Designing a minibinder against 4-hydroxybenzoyl-CoA thioesterase

We started with a 65-residue minibinder that rested a strand, a loop and a helix against its target, 4-hydroxybenzoyl-CoA thioesterase.

Target sequence: MHADVIIEIPFHDVDTMNVVWHGHYLKYFEIARCKLLDQFHYNYMQMKESGYAWPVIESHVRYAYGIEFEQKIRVRAILKEWENRLKIDYLIFDAESGKRLTKGYTTQVAVDIEAREMCFQSPQVLFDRLNAWSEFQPKRNA

Starting design: MPGFELLKEYIYEKRGKRYYVRLYRDEDNNIHAFVERLDDPDESHKFELFIESLDEAIMIVELLL

Computed backbone of the complex, before any changes:
Amino acid sequence: MHADVIIEIPFHDVDTMNVVWHGHYLKYFEIARCKLLDQFHYNYMQMKESGYAWPVIESHVRYAYGIEFEQKIRVRAILKEWENRLKIDYLIFDAESGKRLTKGYTTQVAVDIEAREMCFQSPQVLFDRLNAWSEFQPKRNA
Amino acid sequence: MPGFELLKEYIYEKRGKRYYVRLYRDEDNNIHAFVERLDDPDESHKFELFIESLDEAIMIVELLL
């Protein structure tokens, strides 16, 4: 239950030491997350249409190796939890060598906009979209 | 922060905890919240709200804190 995206690191993402500034890692995660959400047809437009906001309330990045200008990276977003929170794990690989460079995660929670309530359990629309997704294997996340 | 526009900053108090909240709009009109707890320098939050309305963003931040 994952999506991959290839990103070529632009000059503007690196600092004077030719290393990606850490704030851009969350941008790379977001690109991969959007690809994952599209696979089960519940991206930010569908979330808004369903009457829910899905703020990211926690993010975490652990870098083992720096990312440099002109490096191609493969960013993988992995669906981990969905019942009460939407938890997505991320892995970043060097696209040419396959070396793992970075890992991290984000956590999102549903907020019912009209009711003005944070949801304890994820809304039924998320479960309906996941259950319709051929890649969805809920037994492996327990 | 390049490309971010400061929309609002304020002190929010809930259950005896005081928070300094800053709300920014990015280039895609998405609102971000940066929150620092004034009573506990080790507590901070960064929320990406995926909301364009300032009033809705304030409501969401208050629900999350």

Nothing here was measured: every structure was computed, and every change in binding reflects how a predictive model judged the interface.

On the binder's fourth strand, Phe47 lay against target Ile57, while Glu48 made a backbone hydrogen bond with target Val56 and sat near the like charge of target Glu30. In the following loop, Phe50 touched target Glu30, Tyr44 and Val56, and Ile51 met target Ala53. The helix contributed Met59, Ile60, Leu63 and Leu64. This design was our first running best, and all mutations were made in the binder.

The first variant changed Ile60 to Tyr and Leu63 to Tyr. The isoleucine had touched target Pro55 and Val111, and the leucine target Arg116 and Glu117. The pair was predicted to weaken binding greatly. No reliable pose emerged, so we can only suspect that two tyrosines were too bulky for this face of the helix.

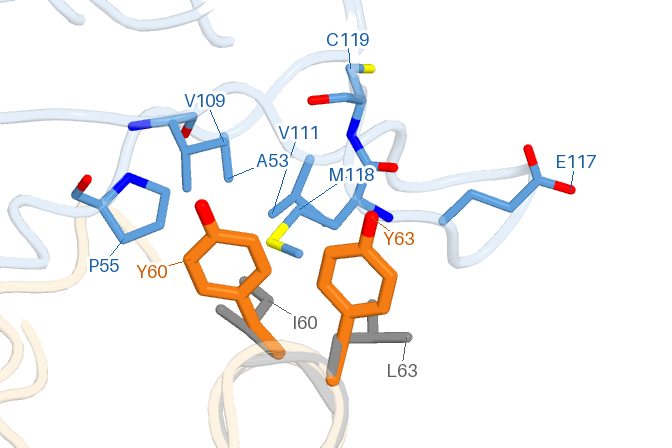
Ile60 to Tyr and Leu63 to Tyr overlaid on the starting pose, with old side chains gray, new ones orange, and target residues including Pro55, Val111 and Glu117 blue. Dashes in these pictures mark polar contacts in a single prediction; the text goes by what most predictions agree on, which may be fewer bonds.

Next came Met59 to Thr and Ile60 to Phe, replacing residues that lay against target Ile113 and Arg116, and target Pro55 and Val111, respectively. Predicted binding fell sharply, and the binder could not be placed with confidence. Both variants so far had an aromatic ring at position 60, which suggested crowding, though neither tested it alone.

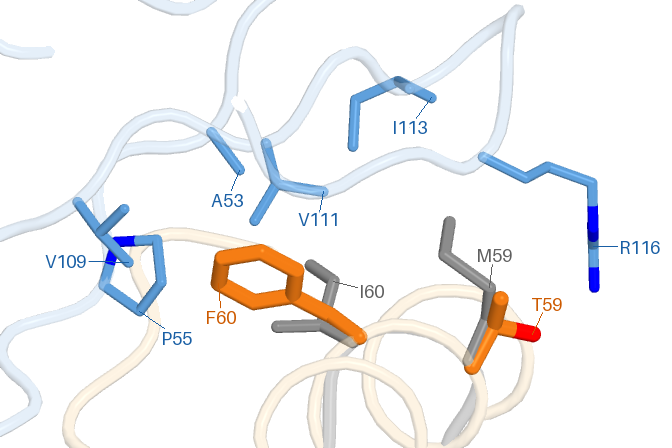
Met59 to Thr and Ile60 to Phe overlaid on the starting pose, beside target Pro55, Val111, Ile113 and Arg116.

Another helix variant combined Glu56 to Ser, where the glutamate grazed target Ile113, with Leu63 to Val, beside target Arg116 and Glu117. It was predicted to leave binding about the same and was not kept. Ser56 made no lasting contact, while Val63 added target Val111 and Met118. Binder Ile51 lost target Ala53, perhaps offsetting that gain.

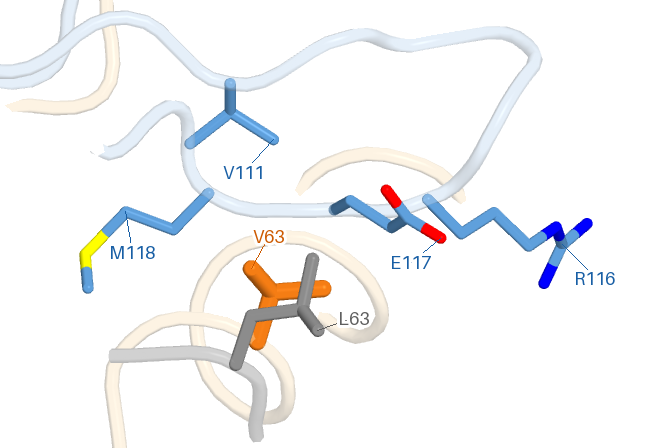
Leu63 to Val with target Val111, Arg116, Glu117 and Met118.

Leu63 to Val was then paired with Phe47 to Tyr, at the ring resting on target Ile57. Modelled binding hardly moved, so the starting design stayed. Tyr47 still met Ile57, suggesting that the added hydroxyl was tolerated, and Val63 again reached target Val111 and Met118.

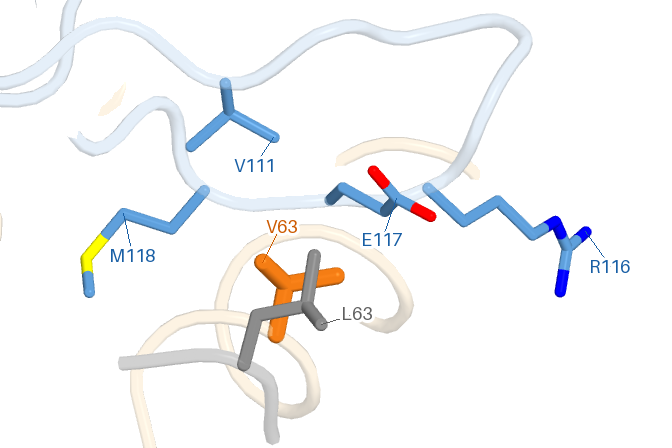
Leu63 to Val among target Val111, Arg116, Glu117 and Met118.

The next variant carried Asn30 to Phe, Met59 to Trp and Leu63 to Val. Asn30, on the third strand, had no stable partner, while the two helix residues lay along target Ile113, Arg116 and Glu117. Together they were predicted to strengthen binding, and all three entered the running best. Trp59 held target Ile113 and Arg116 and added Val111, although binder Ile60 lost its packing. Val63 touched target Glu117 and Met118, and Phe30 made no consistent contact. The broad indole plausibly covered the nonpolar patch better, but its contribution was not isolated.

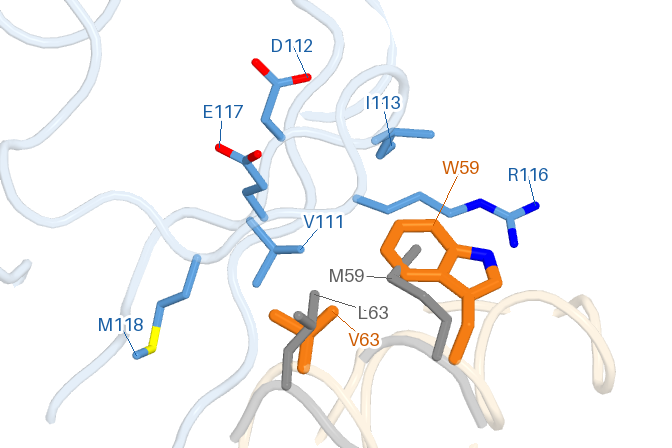
Met59 to Trp and Leu63 to Val with target Val111, Ile113, Arg116, Glu117 and Met118.

On that background came Phe50 to Pro and Val63 to Met. Phe50 had been lying against target Tyr44 and Val56, and Val63 against target Glu117 and Met118. The prediction was much weaker binding. Pro50 kept Tyr44 but traded Val56 for target Trp54, while Met63 added target Val111. Proline may have constrained the loop awkwardly, though the methionine could share the blame.

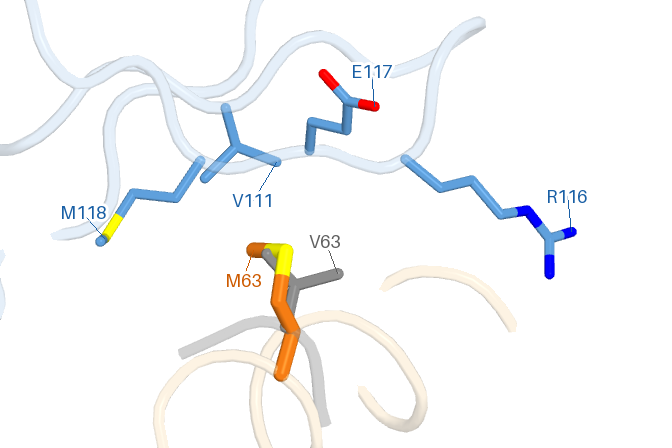
Val63 to Met with target Val111, Arg116, Glu117 and Met118.

Phe47 to Tyr returned, now with Leu49 to Phe and Val61 to Ile. Phe47 had rested on target Ile57, Leu49 had brushed target Pro55, and Val61 had no regular partner. Binding was predicted to be essentially unchanged, and none was carried forward. Tyr47 retained Ile57, Phe49 settled onto Pro55, and Ile61 remained uninvolved, so extra packing brought no evident benefit.

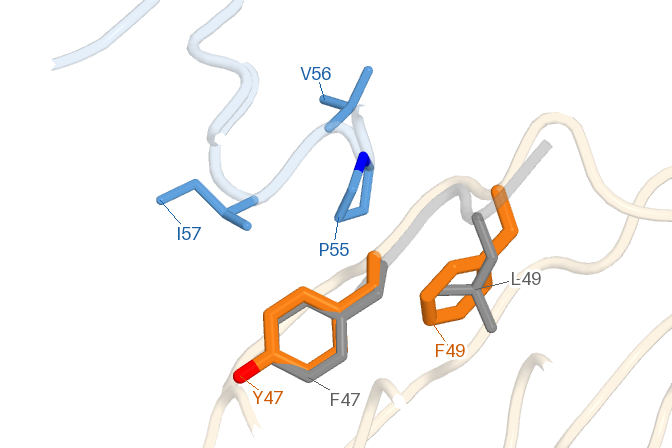
Phe47 to Tyr and Leu49 to Phe with target Pro55, Val56 and Ile57.

In the loop, Leu49 to Tyr and Phe50 to His altered the light touch on target Pro55 and the packing on target Tyr44 and Val56. This was predicted to weaken binding severely. Tyr49 lay on Pro55, and His50 kept Tyr44 and hydrogen-bonded to target Glu30, but lost Val56. The new bond may not have repaid the lost nonpolar contact.

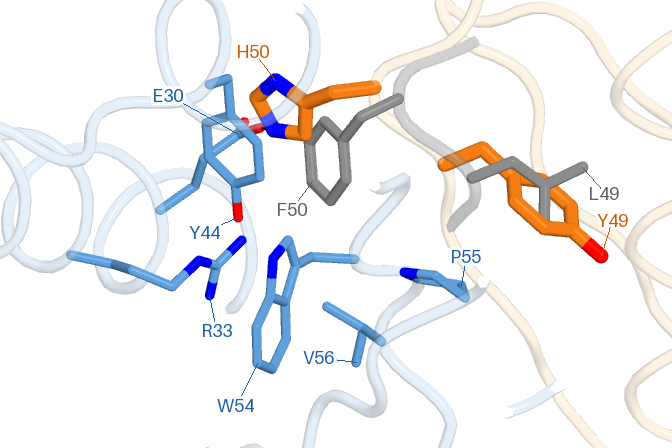
Leu49 to Tyr and Phe50 to His with target Glu30, Tyr44, Pro55 and Val56.

Then came Glu48 to Asp and Phe50 to Arg. Both old residues had touched target Val56, with the glutamate also near target Glu30 and the ring on target Tyr44. Predicted binding strengthened, making this the running best. Asp48 preserved the backbone hydrogen bond and remained near Glu30. Arg50 formed a salt bridge with Glu30 and lay along target Trp54 and Val56, despite the nearby positive charge of target Arg33. Arginine probably suited the site by offering both charge and a long packing surface, although the shorter acid may also have helped.

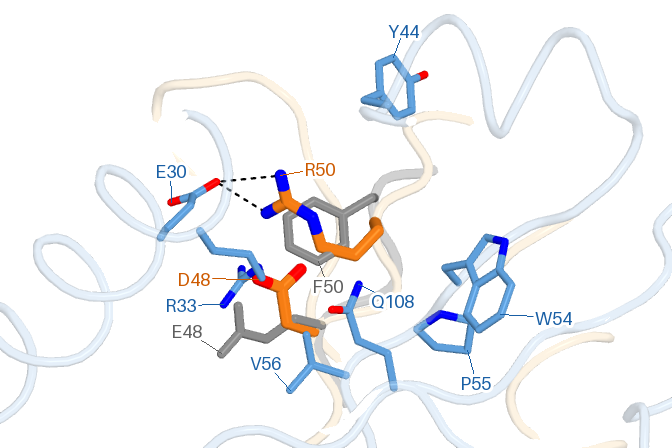
Glu48 to Asp and Phe50 to Arg with target Glu30, Arg33, Trp54 and Val56.

The following variant made Phe30 to Lys and Arg50 to Ile. By now binder Phe30 rested on target Tyr44, while Arg50 bridged to target Glu30. The mutations were predicted to weaken binding. Lys30 found no lasting partner and Ile50 touched only Tyr44, so losing the salt bridge and the surrounding packing was a likely cause.

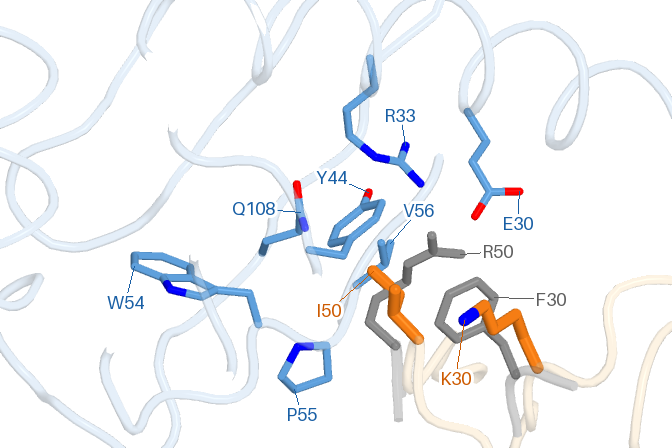
Phe30 to Lys and Arg50 to Ile with target Glu30, Tyr44, Trp54 and Val56.

Phe30 to Trp and Phe47 to Leu replaced the rings on target Tyr44 and Ile57, respectively. Computed binding dropped steeply. Trp30 left Tyr44 and only grazed target Glu30, Leu47 still reached Ile57, and binder Arg50 lost target Trp54. Shape seemed to matter at one or both sites, since both replacements were hydrophobic too.

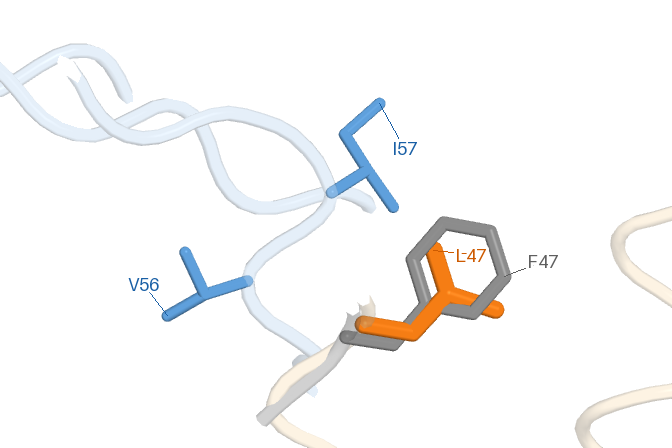
Phe47 to Leu with target Val56 and Ile57.

Next, Phe30 to Asn restored the original residue alongside Glu52 to Val. The ring had packed against target Tyr44, which the glutamate only skimmed. Weaker binding was predicted. Asn30 hydrogen-bonded to target Glu30, and Val52 brushed target Lys48 and Ala53. Binder Arg50 shifted from target Trp54 and Val56 onto Tyr44, hinting that Phe30 had helped to position it.

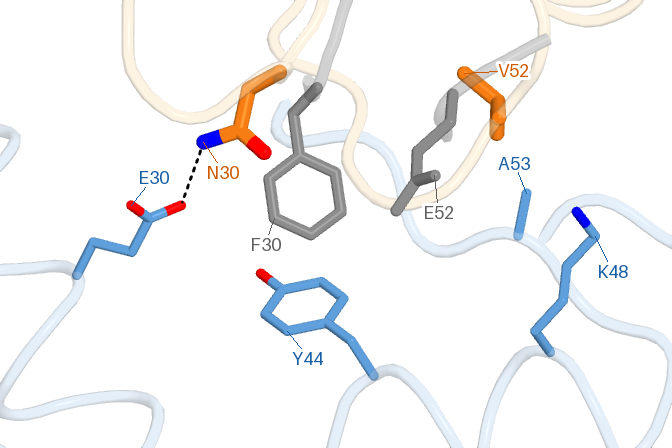
Phe30 to Asn and Glu52 to Val with target Glu30, Tyr44, Lys48 and Ala53.

Phe47 to Ala and Arg50 to Gly changed the residue on target Ile57 and the one spanning target Glu30, Trp54 and Val56. They were predicted to weaken binding by a wide margin. Ala47 scarcely reached Val56 and Ile57, and Gly50 scarcely reached target Tyr44. Presumably too little side chain remained to hold the center of the interface.

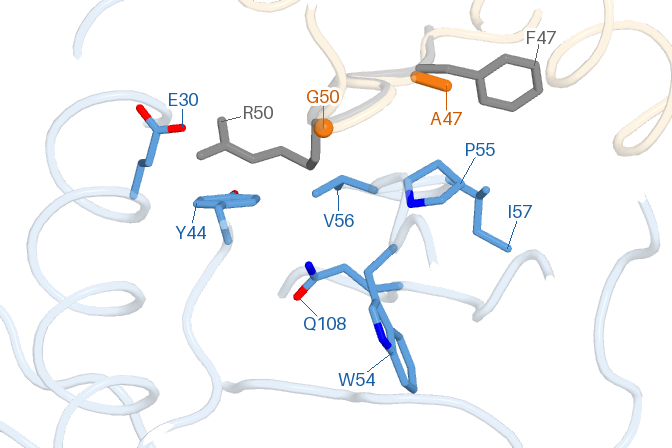
Phe47 to Ala and Arg50 to Gly with target Glu30, Trp54, Val56 and Ile57.

We then had Lys46 to Glu and Asp55 to Glu. The lysine, on the fourth strand, lightly touched target Val56 and Ile57, and the aspartate, on the helix, had no persistent contact. This pair was predicted to strengthen binding and joined the running best. Both glutamates stayed just as peripheral, so the contacts did not explain the gain.

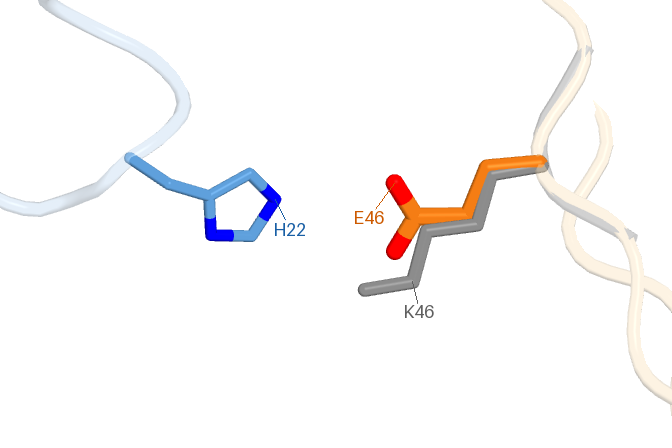
Lys46 to Glu with target His22.

From there, Glu46 to His accompanied Arg50 to Lys. Glu46 had skimmed target Val56 and Ile57, while Arg50 engaged target Glu30, Trp54 and Val56. Binding weakened in the prediction. His46 made only glancing contacts. Lys50 kept the salt bridge but exchanged Trp54 and Val56 for target Tyr44, suggesting that charge alone did not reproduce the fit of arginine.

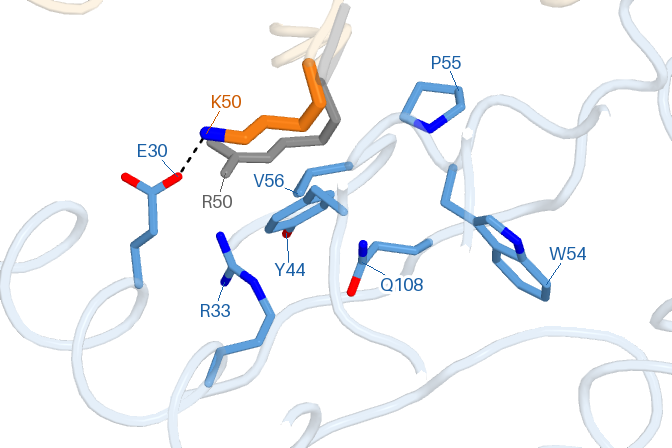
Arg50 to Lys with target Glu30, Tyr44, Trp54 and Val56.

Arg50 to Gln and Glu52 to Ile changed that same salt-bridging residue and its loop neighbor at the edge of target Tyr44. This variant was also predicted to weaken binding. Gln50 offered only a hydrogen bond to target Glu30, and Ile52 still just grazed Tyr44. A shorter, neutral amide apparently replaced neither the charge nor the packing.

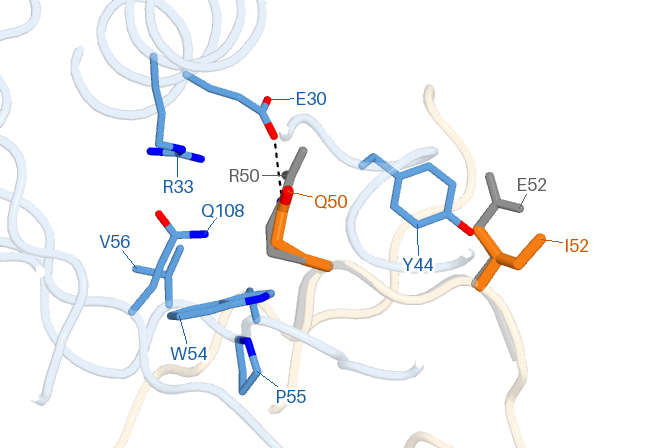
Arg50 to Gln and Glu52 to Ile with target Glu30, Tyr44, Trp54 and Val56.

Another variant joined Asp28 to Trp with Phe47 to Val. Asp28, in a loop, had formed a salt bridge with target Lys27 while sitting near target Glu30, and Phe47 had covered target Ile57. Predicted binding was far weaker. Trp28 leaned on Lys27 without pairing with its charge, and Val47 lost Ile57, merely brushing target Pro55 and Val56. Either loss could have been responsible.

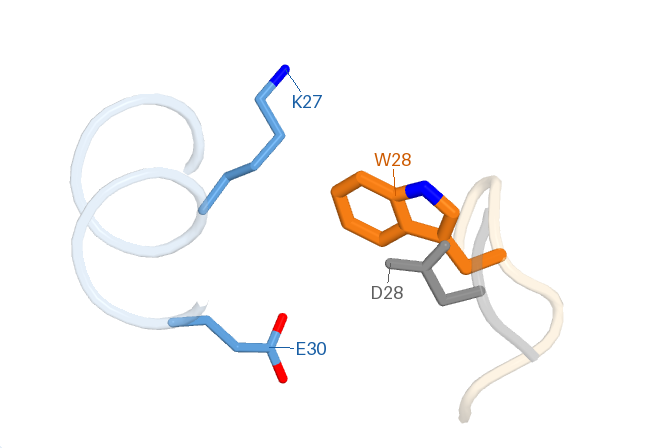
Asp28 to Trp with target Lys27 and Glu30.

Phe4 to Trp and Leu49 to Arg changed a loop residue with no regular partner and one that lightly touched target Trp54 and Pro55. They were predicted to weaken binding drastically. With no dependable pose, there were no contacts to interpret, though a charge beside those largely nonpolar residues may have been costly.

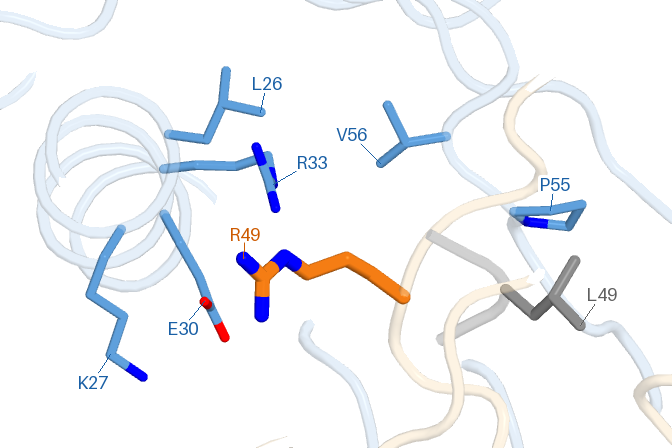
Leu49 to Arg overlaid on the earlier pose, with target Glu30, Arg33, Pro55 and Val56.

The overall best therefore carried Asn30 to Phe, Lys46 to Glu, Glu48 to Asp, Phe50 to Arg, Asp55 to Glu, Met59 to Trp and Leu63 to Val. It was predicted to bind far more strongly than the starting design, with a confidently modelled interface.

Final design: MPGFELLKEYIYEKRGKRYYVRLYRDEDNFIHAFVERLDDPDESHEFDLRIESLEEAIWIVEVLL

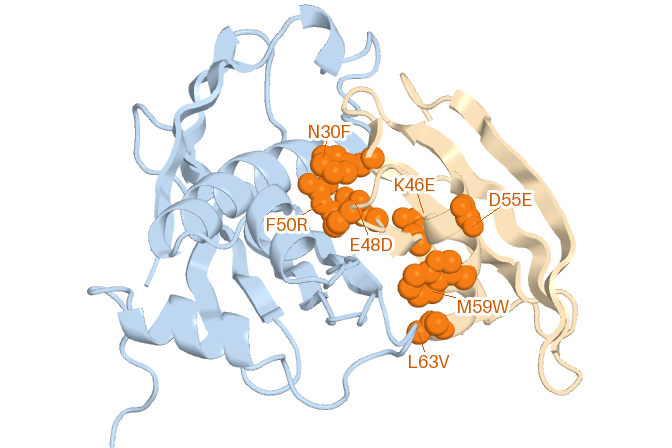
The whole final complex, with the target pale blue, the binder pale orange, and side chains that differ from the start as orange spheres.

So what did this target want from a binder? At the center, the predictions favored a backbone hydrogen bond from binder position 48 to target Val56, and an aromatic ring, Phe or Tyr, at 47 against target Ile57. At 50 they favored arginine, which paired with target Glu30 while packing on target Trp54 and Val56. Nearby, the best design placed Phe30 on target Tyr44 and Asp28 against target Lys27, and its first two residues touched target Trp21. Along the helix, the favored arrangement had a broad Trp59 over target Val111, Ile113 and Arg116, a compact Val63 by target Glu117 and Met118, and Leu64 on target Pro55 and Ile57. Glutamates at binder positions 46 and 55 were favored together, for no visible reason.

Because mutations always came in groups, the warnings are inferences. In the binder, the predictions argued against aromatic bulk at 60, smaller aliphatic residues at 47, arginine at 49, and replacing Phe30 or Arg50 once both were present. They also argued against settling for a polar bond to target Glu30 while giving up the packing beside it.